Client: The target is an ArsR family transcriptional regulator from Thermococcus: MKSIRVMKALEDGPKTIEEIAETTKLPKMEVRRYLLRFLEQGKIESYQKDGKLFWKIREKDEAEEEFKYI

The starting design is an 84-residue minibinder: NSELAREMIDQLEQMLRTLERNGGPGLVRRVEQVIEEIRRLAEQGESEEEIEAPFDEIVIPYAAFLAEQREREERAEEEEEEDD

The predicted pose of the binder on its target:
């Protein structure tokens, strides 16, 4: 499935849209559509570095760590 | 460039639906402004990089909004689980 290919491309580290499109052989707009869906589902995050937008798999520890200290 | 802009606007309109449903009025206006900016850039024949930039810039505050909504929902779900 194409959505699984996008998620697997992020498993080895954060990537730009261009890197994901090259890895998956998918058009950038199709990749954007999958990434936005994953973002809304809480599976990935985005951040800006060096003027570029990066995407990464969300670490489940971030949500669980916020509860631990209370 | 027209096809790119149309696809981006479609995705931004989906963002608007999510924001309106979940109470993000300040961000709604910003997304609307991005839609207008992308339309303008495409009409002027600007490059794909110039059209993509405002889309990519709105992703950061949108992701922050979604993260806040998830935290709020998780807290509410924990309270409901205590009743079971």

Where do they meet?

Consultant: Binder helix 1 lies against the target's Met29, Arg32, Arg33 and Leu36. Helix 3 covers the target's hydrophobic Leu36, Leu39, Leu53 and Trp55, with charged residues around the edges. All structures and binding effects here are computed, not measured.

Client: Binder Glu7 touches target Met29, Glu52 forms salt bridges with Lys28 and Arg32, and Tyr62 hydrogen-bonds to Glu40. Is E7Y/E52R/Y62N a weaker or stronger partner?

Consultant: Far weaker, the prediction suggests, with no reliable bound arrangement. Arg52 would face two positive target residues, so repulsion is plausible, though any of the changes could contribute.

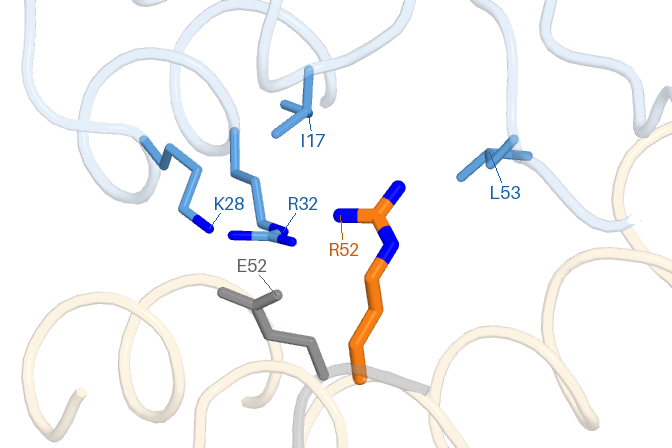
E52R overlaid on the earlier pose, with the old side chain gray, the new orange, and target Lys28 and Arg32 blue. Here and below, any dashes link polar atoms that lie close in one sampled model; the text follows the consensus of the predictions, so the two can differ.

Client: In helix 3, Arg70 sits near the target's like-charged Arg58, while Glu71 and Glu78 make no lasting contact. How does R70H/E71R/E78D fare?

Consultant: About equally in the prediction, so the baseline stays. His70 hydrogen-bonds to the target's Glu40 backbone and touches Gly42, without net benefit.

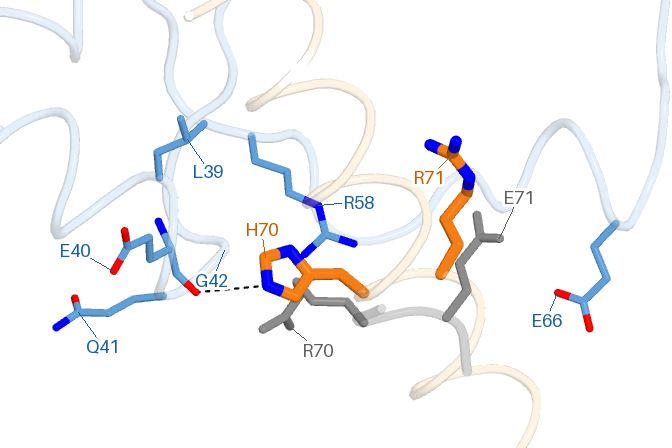
R70H/E71R with target Glu40, Gly42 and Arg58.

Client: Gln11 in helix 1 touches target Met29, Arg33 and Leu36; binder loop residue Glu46 has no target partner. True or false: Q11H/E46A changes binding very little.

Consultant: False; predicted binding improves, and this becomes the baseline. His11 rests against target Arg32, Arg33 and Leu36, and binder Glu7 gains a salt bridge to Arg33. The ring may suit that patch, but its effect isn't separated from E46A.

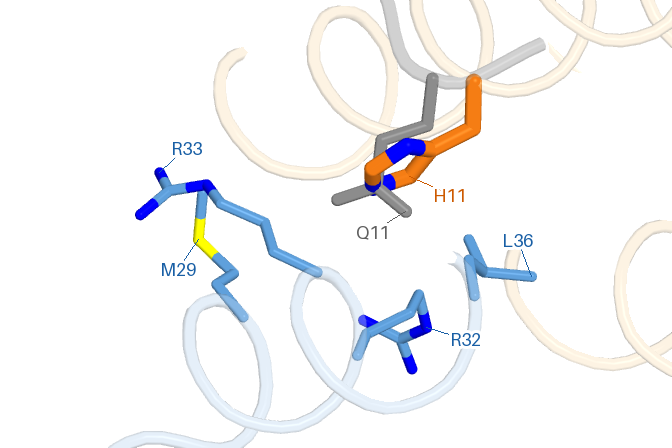
Q11H with target Met29, Arg32, Arg33 and Leu36.

Client: Binder Glu7 now has that bridge, while Asp56 and Ala63 touch target Leu53 and Leu39 respectively. Does E7L/D56N/A63F leave binding better or worse?

Consultant: Much worse, as modelled, with no dependable pose. Leucine cannot keep the bridge, and phenylalanine may be too large for alanine's space.

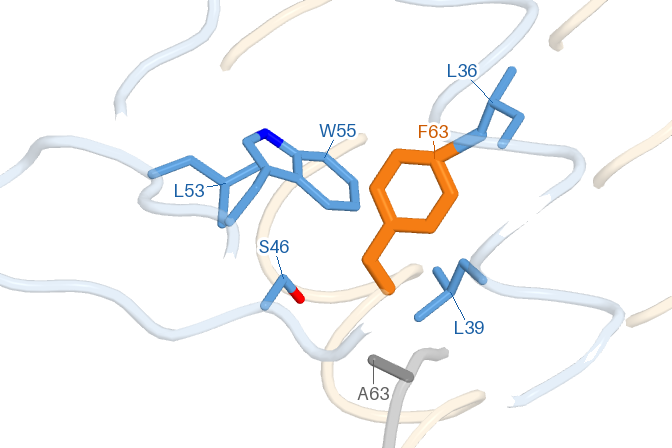
A63F with target Leu39, Ser46 and Trp55.

Client: Imagine the baseline with Q14R/R70H/E74D. Binder Gln14 and Glu74 lack stable contacts, and Arg70 still neighbours target Arg58. How would affinity compare?

Consultant: Predicted affinity is comparable, so nothing is kept. His70 again finds the target's Glu40 backbone, and Asp74 pairs with Arg58. Such polar contacts may barely repay the cost of displacing water.

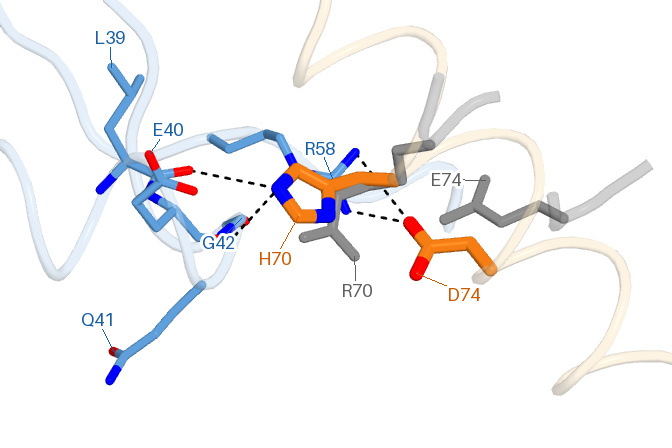
R70H/E74D with target Glu40, Gly42 and Arg58.

Client: Binder Asp56 touches target Leu53, Ile60 spans Ser46, Tyr47, Gln48 and Leu53, and Glu74 is unpaired. Is D56N/I60V/E74D weaker or stronger?

Consultant: Apparently neither, by prediction, and the baseline stands. Asn56 keeps target Leu53, while Val60 touches only Tyr47, suggesting that isoleucine's wider reach is dispensable.

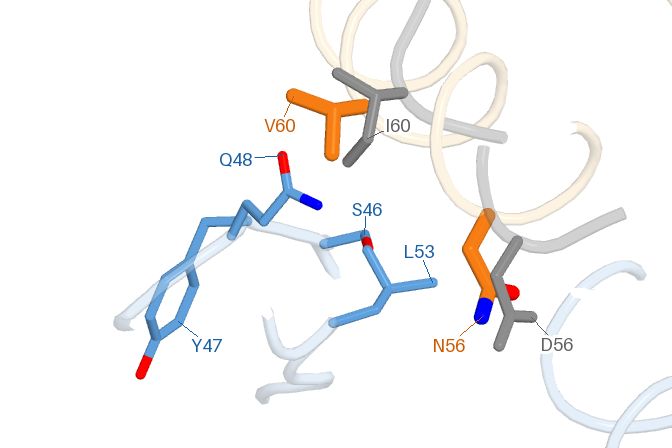
D56N/I60V with target Ser46, Tyr47, Gln48 and Leu53.

Client: Binder Gln14 and Ala67 have no regular partners, and Arg70 remains near target Arg58. How does Q14R/A67K/R70H fare?

Consultant: It is predicted to fare better and becomes the baseline. Lys67 forms a salt bridge with target Glu45, His70 bonds to the Glu40 backbone, and Arg14 stays free. Q14R/R70H brought no gain alongside E74D, so Lys67 is the likeliest contributor, though it isn't tested alone.

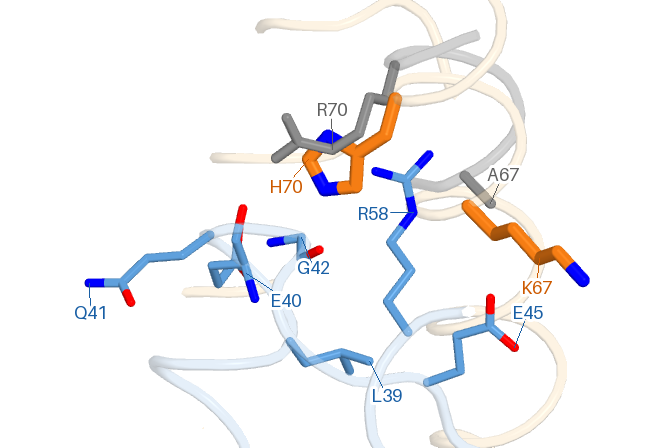
A67K/R70H with target Glu40, Gly42 and Glu45.

Client: Binder Glu7 contacts target Met29 and Arg33, Phe55 lies on Arg32 and Leu36, and Ala63 on Leu39 and Ser46. True or false: E7R/F55Y/A63V makes little difference.

Consultant: False; predicted binding deteriorates sharply. Arg7 loses target Arg33, Tyr55 loses Leu36, and Val63 keeps its neighbours. Charge repulsion and extra bulk may shift the binder, since its His70 also loses the backbone bond.

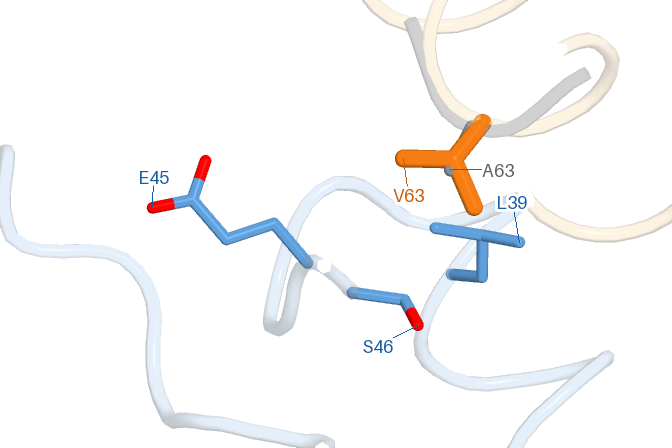
A63V with target Leu39, Glu45 and Ser46.

Client: In helix 3, Val59 covers target Leu53 and Trp55, Lys67 pairs with Glu45, and Glu74 now pairs with Arg58. Is binding better or worse with V59S/K67N/E74A?

Consultant: Far worse, as computed. Ser59 only grazes target Ser46 and Leu53, Asn67 hydrogen-bonds to Glu45, and Ala74 has no partner. Losing hydrophobic cover along with the salt bridges probably explains it.

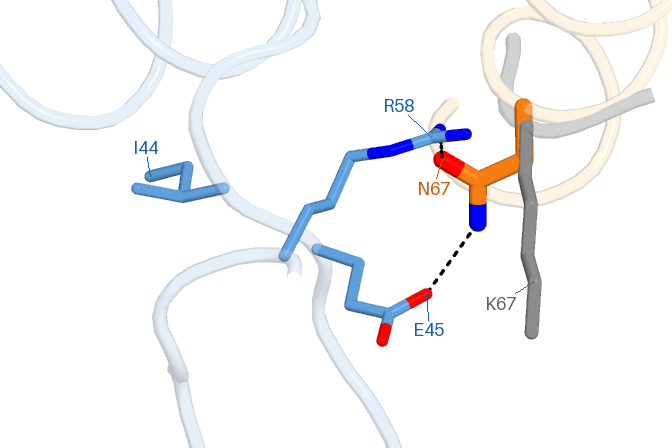
K67N with target Ile44, Glu45 and Arg58.

Client: Suppose the only changes are Q44A/I51L, in binder helices 2 and 3, where neither residue holds the target. How would affinity compare?

Consultant: Expected affinity is much lower. Neither new residue engages the target, so direct contacts don't explain it. Altered packing within the binder is possible, as its Glu7 loses the bridge to target Arg33.

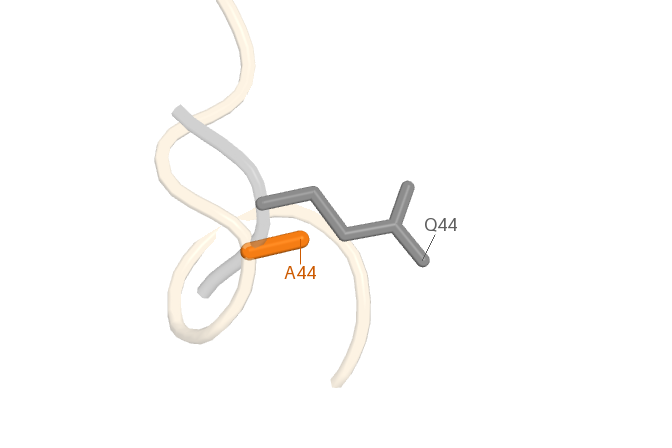
Q44A, with no target residue near enough to draw.

Client: Binder Asp56 touches target Leu53, and Leu66 rests on Leu39 and Glu40. Is the D56T/L66R mutant a weaker or stronger partner?

Consultant: Weaker, the prediction indicates. Thr56 keeps target Leu53, while Arg66 gains a salt bridge and backbone hydrogen bond with Glu40 but leaves Leu39. The hydrophobic contact may be worth more.

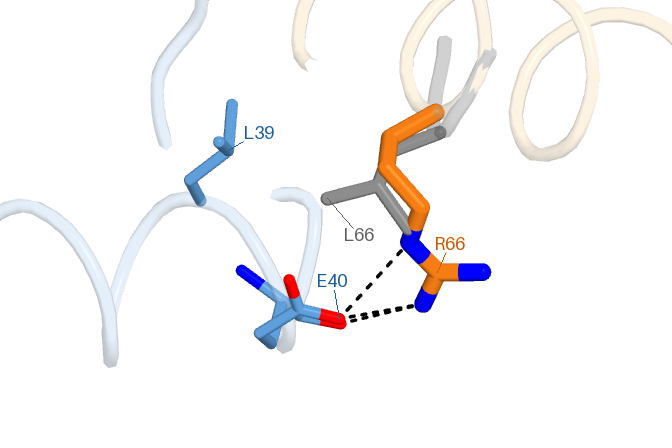
L66R with target Leu39 and Glu40.

Client: Binder Ile60 touches target Gln48 and Leu53, Tyr62 bonds to Glu40, and Lys67 pairs with Glu45. How does I60L/Y62E/K67Y fare?

Consultant: Far worse in the prediction, which yields no trustworthy pose. Glu62 would probably repel target Glu40, and Tyr67 cannot supply lysine's charge.

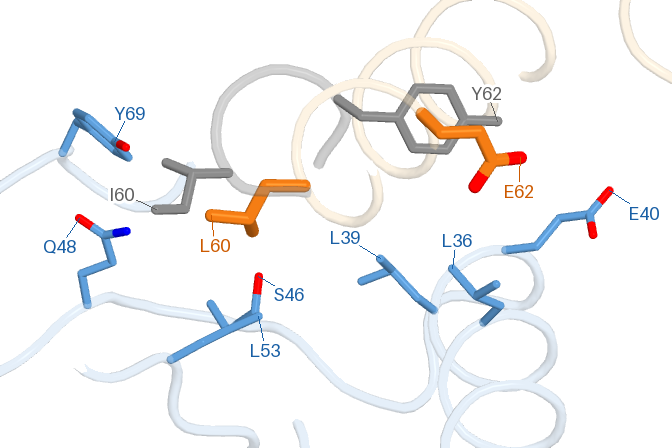
I60L/Y62E with target Glu40, Gln48 and Leu53.

Client: Binder Leu4 and Glu7 touch target Met29, with Glu7 also bridging to Arg33 and Glu74 to Arg58. True or false: L4Q/E7Y/E74F hardly alters binding.

Consultant: False; modelled binding falls steeply. Gln4 and Tyr7 still reach target Met29, but Tyr7 offers Arg33 only a hydrogen bond, and Phe74 has no partner. Both target arginines seem to prefer acids.

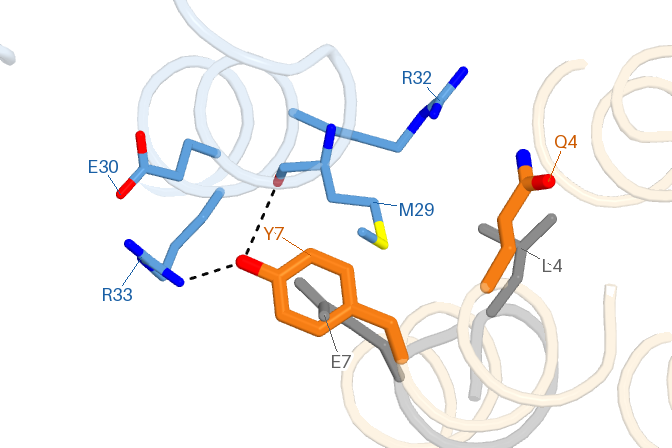
L4Q/E7Y with target Met29 and Arg33.

Client: Binder Met8 lies against target Arg32, Glu71 brushes Arg58, and Glu74 pairs with it. Does M8L/E71D/E74D leave binding better or worse?

Consultant: Better, as predicted, and all three enter the baseline. Leu8 keeps target Arg32, both aspartates bridge to Arg58, and Asp74 adds Lys60. Shorter acids may fit this basic loop well together, although earlier mutants containing E74D were neutral and Leu8 could contribute.

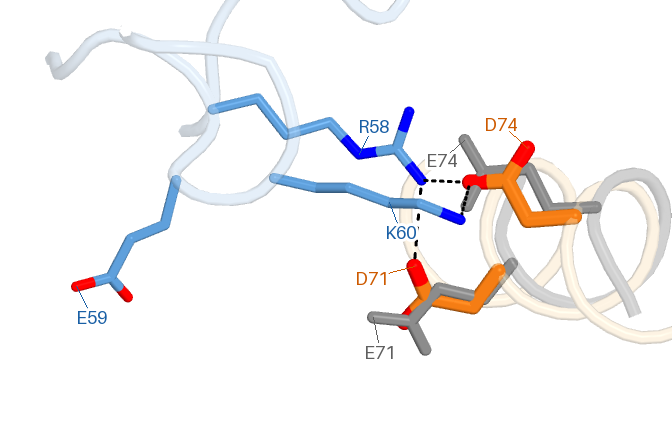
E71D/E74D with target Arg58, Glu59 and Lys60.

Client: Picture the baseline with I60V/E68R. Binder Ile60 touches target Gln48 and Leu53, while Glu68 has no lasting contact. How would affinity compare?

Consultant: Predicted affinity is higher, so both are kept. Val60 only skims those target residues, Arg68 finds no partner, and Asp74 loses its bridge to target Lys60. The contacts don't explain the gain.

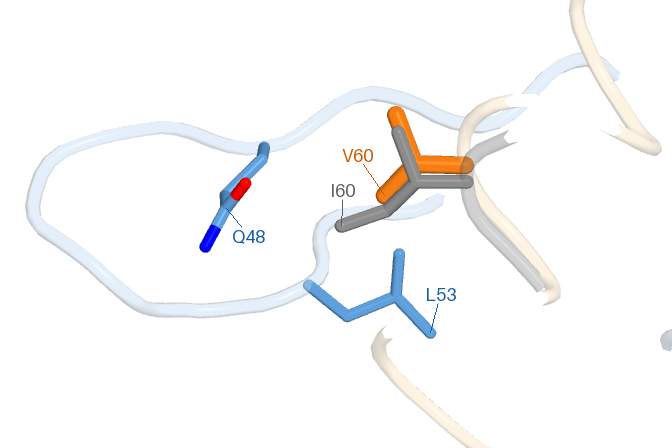
I60V with target Gln48 and Leu53.

Client: Val31 in binder helix 2 has no target partner, and Asp56 touches target Leu53. Is V31A/D56N weaker or stronger?

Consultant: Weaker, by prediction. Asn56 keeps that contact and Ala31 makes none. Since D56N appeared in a neutral mutant, poorer internal packing from V31A is a possible cause.

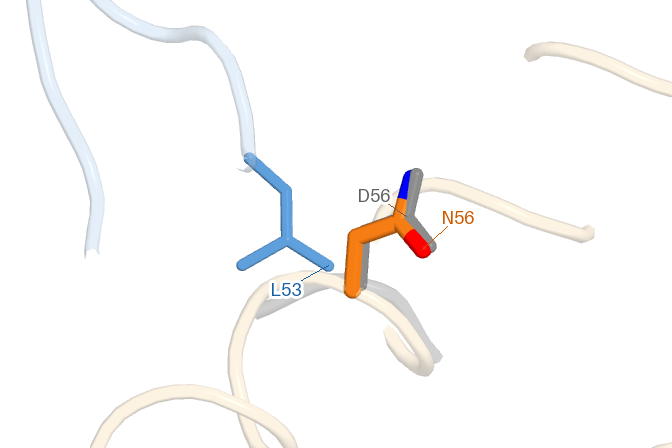
D56N with target Leu53.

Client: Which design comes out best?

Consultant: The one carrying M8L/Q11H/Q14R/E46A/I60V/A67K/E68R/R70H/E71D/E74D, predicted to bind far better than the start, with a confidently modelled interface: NSELARELIDHLERMLRTLERNGGPGLVRRVEQVIEEIRRLAEQGASEEEIEAPFDEIVVPYAAFLKRQHDREDRAEEEEEEDD

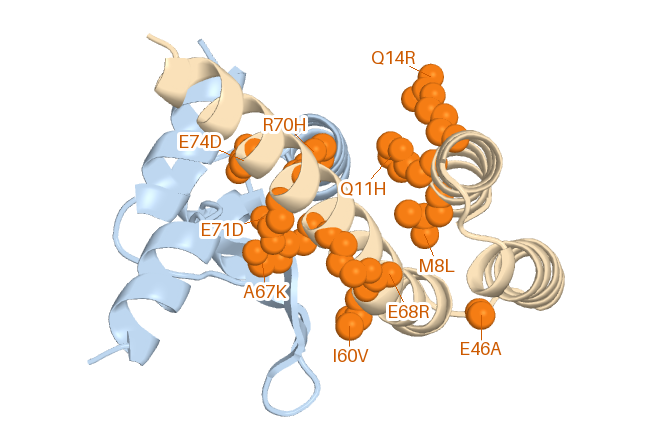
The final complex, with the target pale blue, the binder pale orange and changed side chains as orange spheres.

Client: What does this target want from a binder?

Consultant: The predictions favor a hydrophobic face on helix 3: Phe55 on target Arg32 and Leu36, Val59 on Leu53 and Trp55, and small Ala63 with Leu66 on Leu39. In helix 1, they favor Leu4 on target Met29, Leu8 on Arg32, and His11 on Arg33 and Leu36.

Around that core, they favor complementary polar groups. Binder Glu7 meets target Arg33, Glu52 meets Lys28 and Arg32, and Asp71 and Asp74 meet Arg58. Binder Lys67 lies against target Glu45, though without a salt bridge in the final model, while Tyr62 and His70 hydrogen-bond to Glu40.

They argue against reversing those charges, replacing Glu7 or Tyr62, enlarging Ala63, or making Val59 or Leu66 polar. Even binder positions outside the interface deserve care. Because every mutant combines changes, each single-position preference remains an inference.